Researcher: The target is a CinA C-terminal domain-containing protein from Pseudomonadota: MQSVEQVVSFLEKYQLSLVTAESCTGGMMASLLAGVPGCGAVLDRGYVAYSPEAKQQCLGVDPGTIARYGLTSEEVAREMALGALDNSEANVALANTGLAEAEGEMDGLVCFACAMLMDGEPWVVSEHLRFDGERNQVREAAARHGLLQLPYYYERLRQAVAAKLPIEAAGG

The starting nanobody, numbered sequentially along its chain, is: EVQLVESGGGLVQAGGSLRLSCAASGSIASFYLVGWYRQAPGKQRVVVASIRRGGRIYYSNSVKGRFTISRDNAKNTVYLQMNSLKPEDTAVYYCWLFKSIDDQYWGQGTQVTVSS

Predicted structure:
């Protein structure tokens, strides 16, 4: 996917309504979409949640997940995405949590998650990447990456759903 | 660890009603969703109904209007009221509690048989 305009067209084509949940990108994913004429058909709402308390209160992120995996983790991003779905009218959620500037290996690390409910079941994909550059360059690159990857995340979710075999009666 | 006990299944005549219960050994209030699956003979296990933490409810098209899901967080119990039962509803019904992607819990199942 090469442009945000193409992401809006993608969302329209598949009848997707998006909710965003952002930390270090500060609402930039939602803002990039809002810049495209016609975005009102595909963007439901956006959440910006920096603090652990905000992630818990606004998005229902489990404090245990934060304690176990840290704020910058795919696990927290996945719960941010699921929480955004629960608190919105959207049918797809895109979340990120990251450190636009930090010491060592954490510098520029951003975790992404994309979630959907399909026939009453939650499905989630996630990834993490490191972005080079100064703080705002990282924030901008991460926001664009998350949006431009949305068609890929959606196809991964569809493939996972299609590959799902019967859930066997002997759960554990 | 959360343990689940389903009850309320059995044999019932078509048009009748049953109420399934799923009692959890711990708190379910914070779980992302709670729900019921069923698996008919020779068929795939499918979602019947679910409730998200925010209160939004899903019903499969085959049960909409006939089944009602509810939860009692004080008793850590999920219910499925099944009315106007049809032979097609014959299945093993499983309680399903979804805390997170990595924390899901399943009951052992309760048989529902609807005779014509």
């Amino acid at each position: 996917m090469q442009s945000v305009e193409q992401v809006v067209s993608f969302l329209e084509k598949y009848q997707l309504s998006l909710v965003t949940a952002e930390s270090c990108t500060g609402g930039m994913m939602a803002s990039l979409l809002a810049g495209v004429p016609g975005c009102g058909a595909v963007l439901d709402r956006g959440y910006v949640a920096y603090s652990p308390e905000a992630k818990q209160q606004c998005l229902g992120v489990d404090p245990g997940t934060i304690a176990r995996y840290g704020l910058t983790s795919e696990e927290v991003a996945r719960e941010m995405a699921l929480g955004a779905l629960d608190n919105s009218e959207a049918n797809v959620a895109l979340a990120n949590t990251g450190l636009a500037e930090a010491e060592g290996e954490m510098d520029g690390l951003v975790c992404f998650a994309c979630a959907m409910l399909m026939d009453g079941e939650p499905w989630v994909v996630s990834e993490h990447l490191r972005f080079d550059g100064e703080r705002n360059q990282v924030r901008e690159a991460a926001a664009r990456h998350g949006l431009l990857q949305l068609p890929y995340y959606y196809e991964r979710l569809r493939q996972a759903v299609a590959a799902k075999l019967p859930i066997e009666a002997a759960g554990g | 660890e959360v343990q689940l006990v389903e009850s309320g299944g059995g044999l019932v005549q078509a048009g009748g009603s049953l109420r399934l219960s799923c009692a959890a050994s711990g708190s379910i209030a914070s779980f992302y969703l709670v729900g019921w699956y069923r698996q008919a003979p020779g068929k795939q296990r499918v979602v019947v109904a679910s409730i998200r933490r925010g209160g939004r409810i899903y019903y499969s098209n085959s049960v909409k209007g006939r089944f009602t899901i509810s939860r009692d967080n004080a008793k850590n119990t999920v219910y499925l009221q099944m009315n106007s039962l049809k032979p097609e509803d014959t299945a093993v019904y499983y309680c399903w509690l979804f805390k997170s992607i990595d924390d899901q819990y399943w009951g052992q199942g309760t048989q529902v048989t609807v005779s014509s």

Modeller: All structures and effects described here are computed predictions, not measurements.

Researcher: What does D102L do in the binder's CDR3?

Modeller: It is predicted to bind far worse than the parent, the best design so far. D102 forms a salt bridge with R78 on a target helix, whereas leucine lies against target R68 and Y69. New contacts elsewhere apparently cannot replace the charge pair.

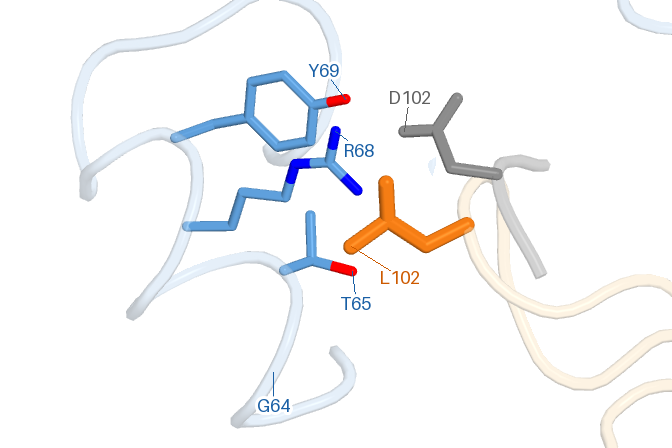
D102L near target R68 and Y69, with the old binder laid onto the new pose, the old side chain gray, the new one orange and target residues blue. Here and below, any dashes link polar atoms that lie close in one sampled model; the discussion ignores those that don't recur across predictions.

Researcher: And Y58W, in CDR2?

Modeller: The model makes it less likely to bind. Both rings rest on the target's D119–G120 loop, but binder Y32 loses its hydrogen bond to the backbone of target L82. The larger ring may disturb the fit.

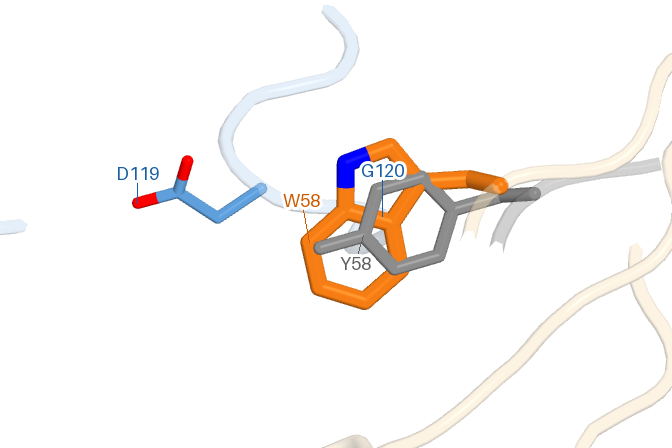
Y58W beside target D119 and G120.

Researcher: What about D102Y?

Modeller: Predicted binding is worse. Tyrosine touches target E75 but gives up the salt bridge to R78. As with leucine, the missing negative charge is the likely cost.

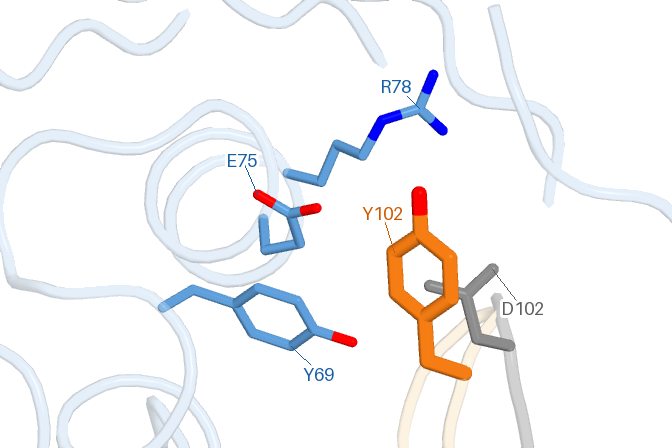
D102Y with target Y69, E75 and R78.

Researcher: How does K99N fare in CDR3?

Modeller: It is far less likely to bind, by the model, which cannot place it reliably. K99 only grazes target D62, so contacts explain little, though its positive charge may suit this acidic area.

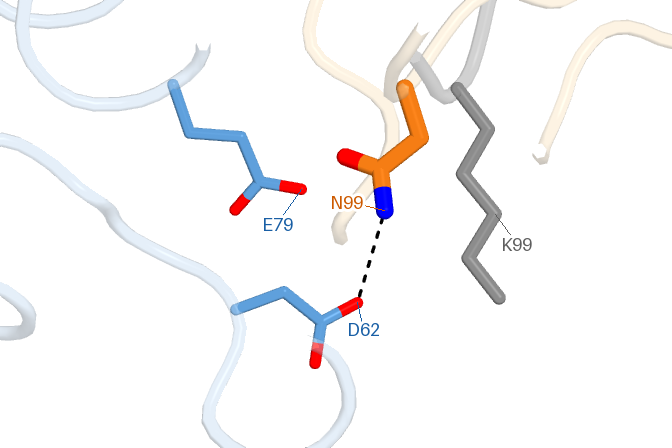
K99N with target D62 and E79.

Researcher: What happens with Y32H, in CDR1?

Modeller: This mutant is predicted to bind much worse. Y32 nestles against target L82, D86 and P122 and hydrogen-bonds to the L82 backbone. With histidine the binding mode is uncertain, perhaps because the smaller ring cannot both fill that space and reach the backbone.

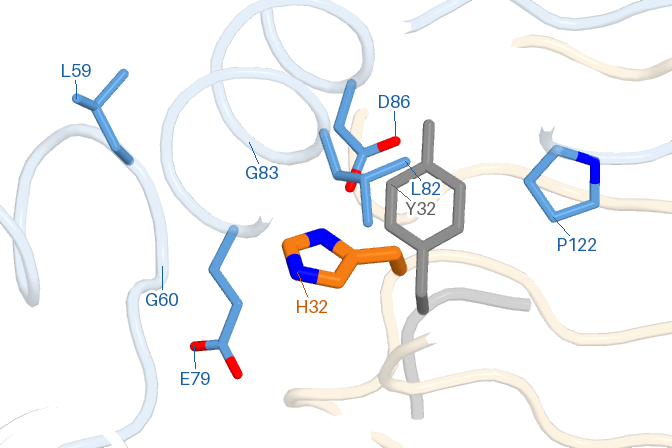
Y32H among target residues including L82, D86 and P122.

Researcher: And R56L, in CDR2?

Modeller: The prediction is for worse binding. R56 hydrogen-bonds to the backbone of target S88 and pairs with E89. Leucine can do neither and finds no lasting contact. The binder shifts, bringing its R53 onto target D86 but breaking Y32's hydrogen bond.

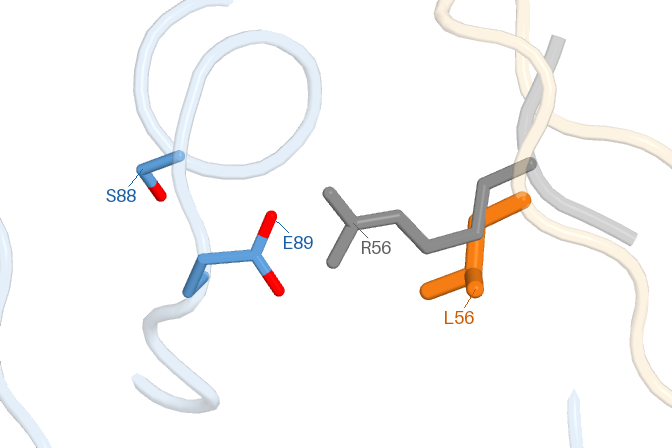
R56L with target S88 and E89.

Researcher: What does reversing a charge with K99E do?

Modeller: Binding becomes far less likely in the model, and no dependable placement emerges. Glutamate replaces lysine near target D62 and E79, so repulsion is plausible. Neutral asparagine also fares badly, suggesting that the positive charge itself helps.

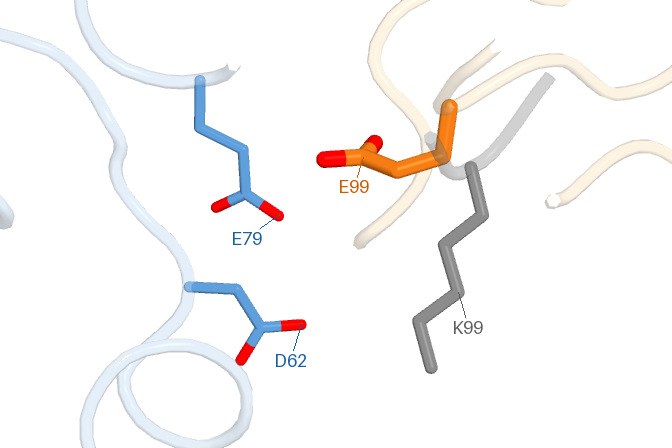
K99E laid onto the parent's pose, with target D62 and E79.

Researcher: What about W96F+S100G, both in CDR3?

Modeller: The pair is predicted to bind far worse, with no settled arrangement on the target. W96 covers target E121 and P122, while S100 just brushes E79. A smaller ring could weaken packing and glycine could loosen the loop, but their effects cannot be separated.

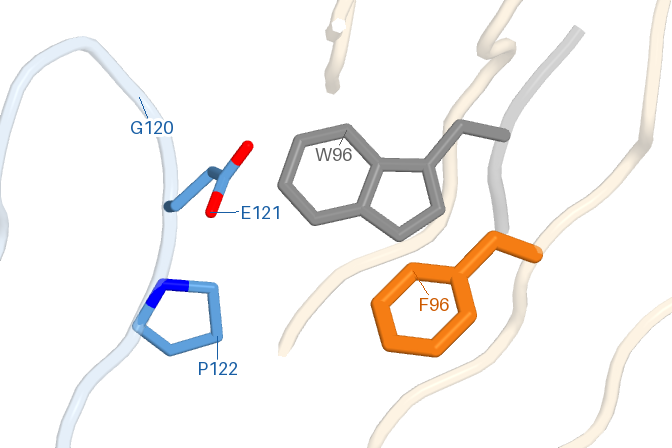
W96F with target G120, E121 and P122.

Researcher: And R56K+I101V?

Modeller: This one is predicted to bind better and becomes the parent. Lysine keeps arginine's links to target S88 and E89, and the smaller valine in CDR3 still rests against V124 on a target strand. Binder S50 gains a hydrogen bond to the backbone of target G120. The fit may be subtly better, but neither mutation can be credited alone.

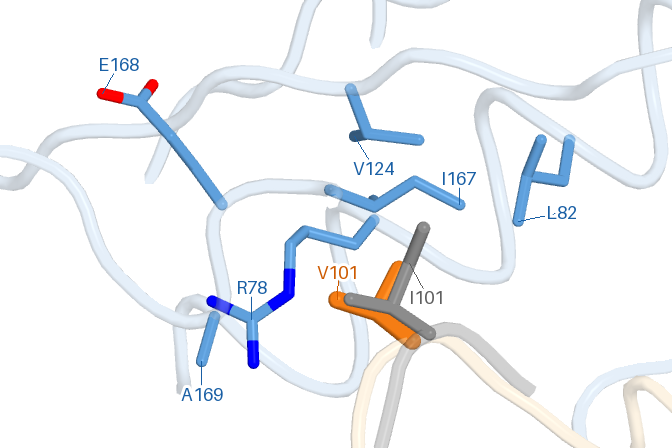
I101V with target residues including R78, L82 and V124.

Researcher: What does R52L do in CDR2?

Modeller: By the model it is more likely to bind, so it carries forward. Leucine keeps the contacts with target D86 and L117 while losing arginine's salt bridge to D86. Binder K56 trades its pairing with E89 for a hydrogen bond to the backbone of target L85. A compact hydrophobic side chain beside L117 may be worth more than the charge.

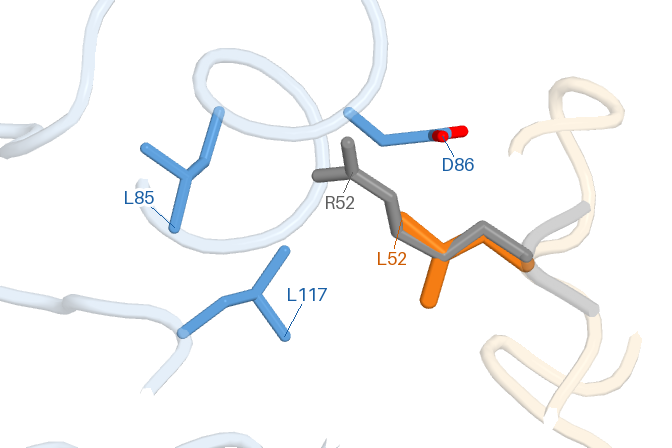
R52L with target L85, D86 and L117.

Researcher: How about S100D, in CDR3?

Modeller: Predicted binding is much worse, and the model cannot position the binder with confidence. Serine sits at the edge of contact with target E79, so aspartate probably brings like charges too close.

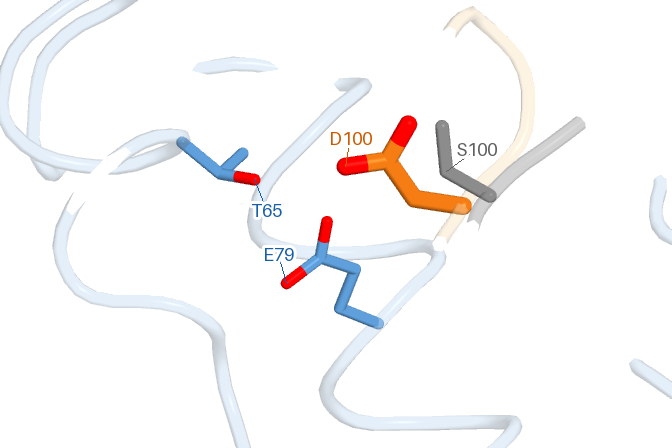
S100D laid onto the parent's pose, with target T65 and E79.

Researcher: And G54S, in CDR2?

Modeller: It is predicted to bind better and is the new parent. Glycine hydrogen-bonds to target D86 through its backbone. Serine keeps that bond and also reaches D86 with its hydroxyl, which probably outweighs the loss of binder K56's bond to target L85.

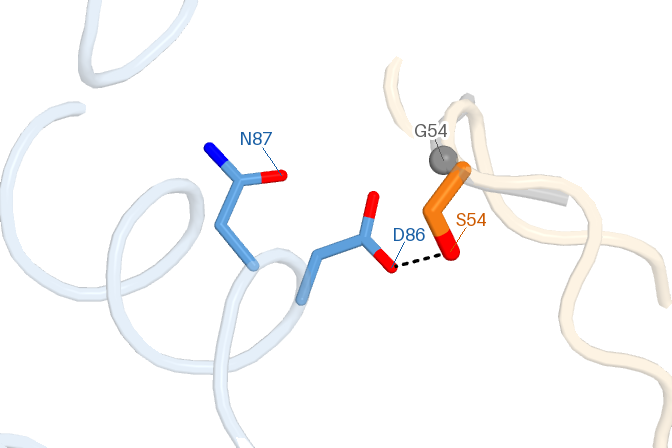
G54S with target D86 and N87.

Researcher: What happens with Y58R?

Modeller: The model rates it far less likely to bind. Tyrosine lies across target D119 and G120, but arginine touches only G120, with no salt bridge to D119. The binder shifts, and its W96 loses contact with target E121. Together with Y58W, this suggests that the loop suits a ring of tyrosine's size.

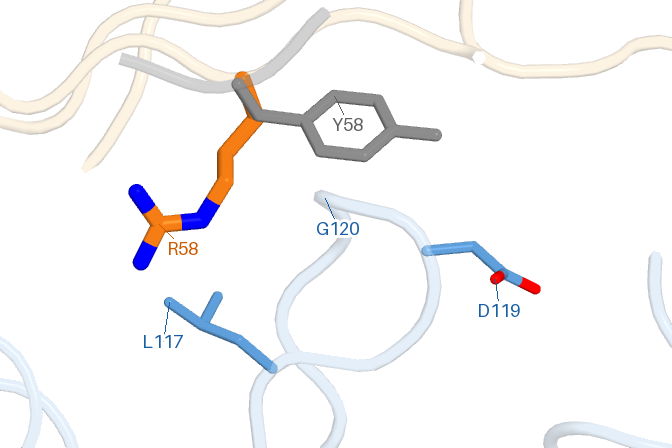
Y58R with target L117, D119 and G120.

Researcher: What about S50N, in CDR2?

Modeller: Predicted binding is about the same, so the parent stays. Asparagine preserves serine's hydrogen bond to the backbone of target G120. Packing against target E121 passes from binder W96 to Y37, apparently an even exchange.

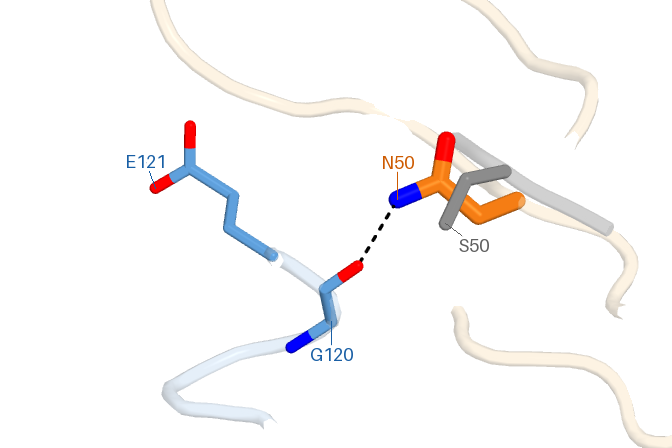
S50N with target G120 and E121.

Researcher: And K99Y?

Modeller: It is predicted to bind far worse. In this parent, K99 forms a salt bridge with target D62. Tyrosine hydrogen-bonds to D62 and leans against it, while the binder shifts and its V101 meets target E168. All the replacements tried here remove the positive charge, which likely explains their shared outcome.

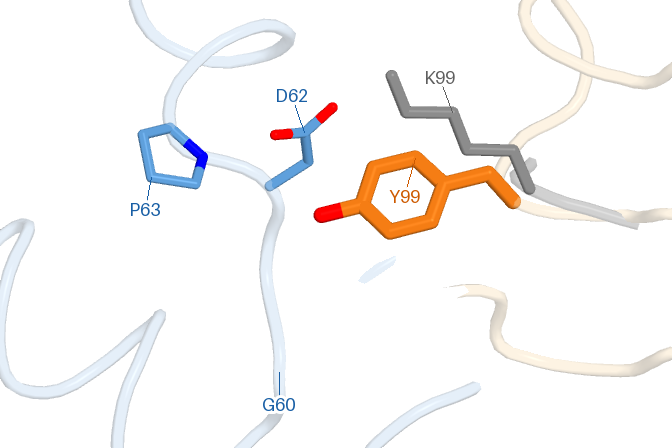
K99Y with target G60, D62 and P63.

Researcher: How does S50M+F98Y fare?

Modeller: It is much less likely to bind, by the model, and its placement is unreliable. Methionine lacks the hydroxyl for S50's bond to target G120. Tyrosine adds a polar group in CDR3, where F98 meets hydrophobic target L82 and P122. Either or both could be responsible.

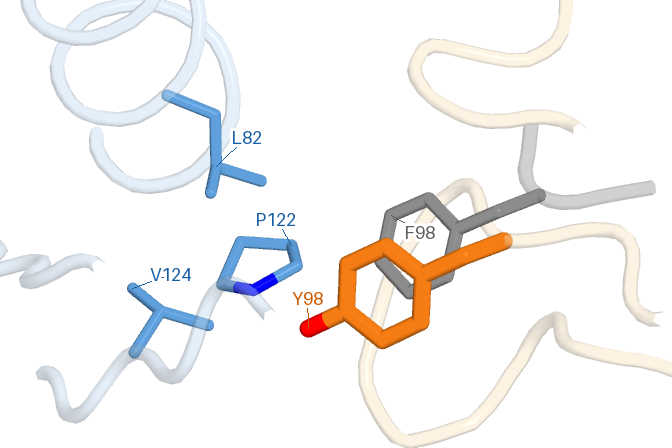
F98Y with target L82, P122 and V124.

Researcher: Which design is best overall?

Modeller: The one carrying R52L+G54S+R56K+I101V, which has a confidently modelled interface and is predicted to bind far better than the start: EVQLVESGGGLVQAGGSLRLSCAASGSIASFYLVGWYRQAPGKQRVVVASILRSGKIYYSNSVKGRFTISRDNAKNTVYLQMNSLKPEDTAVYYCWLFKSVDDQYWGQGTQVTVSS

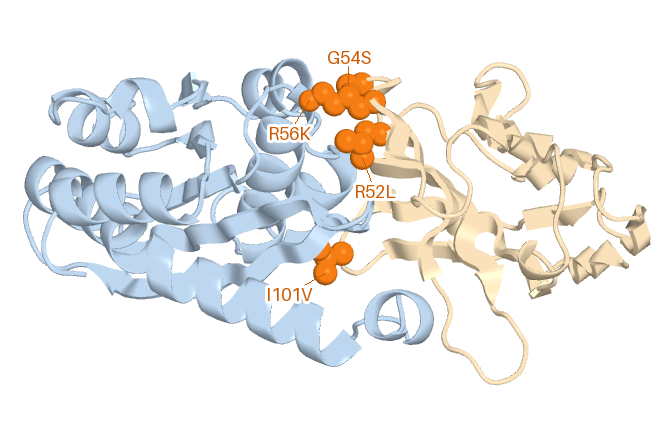
The final complex, with the target pale blue, the binder pale orange and side chains that differ from the start as orange spheres.

Researcher: What does this target want from a binder?

Modeller: The predictions favor an aromatic core, with binder Y32, W96 and F98 around target P122 and the nearby L82, and Y58 over the D119–G120 loop. Beside it, they favor compact hydrophobic side chains: L52 against target L117 and, less certainly, V101 against V124.

Hydrogen bonds surround that core. Binder S54 holds target D86, serine or asparagine at binder position 50 reaches the G120 backbone, and framework Y37 meets target E121. Binder position 56 suits a long, positive hydrogen-bond donor for the backbone around target S88. In CDR3, the predictions favor matched charges, with K99 facing target D62 and D102 facing target R78.

They disfavor removing either of those charges, placing an acid at binder position 99 or 100, putting leucine at 56, or exchanging the tyrosines for histidine at 32 or for tryptophan or arginine at 58.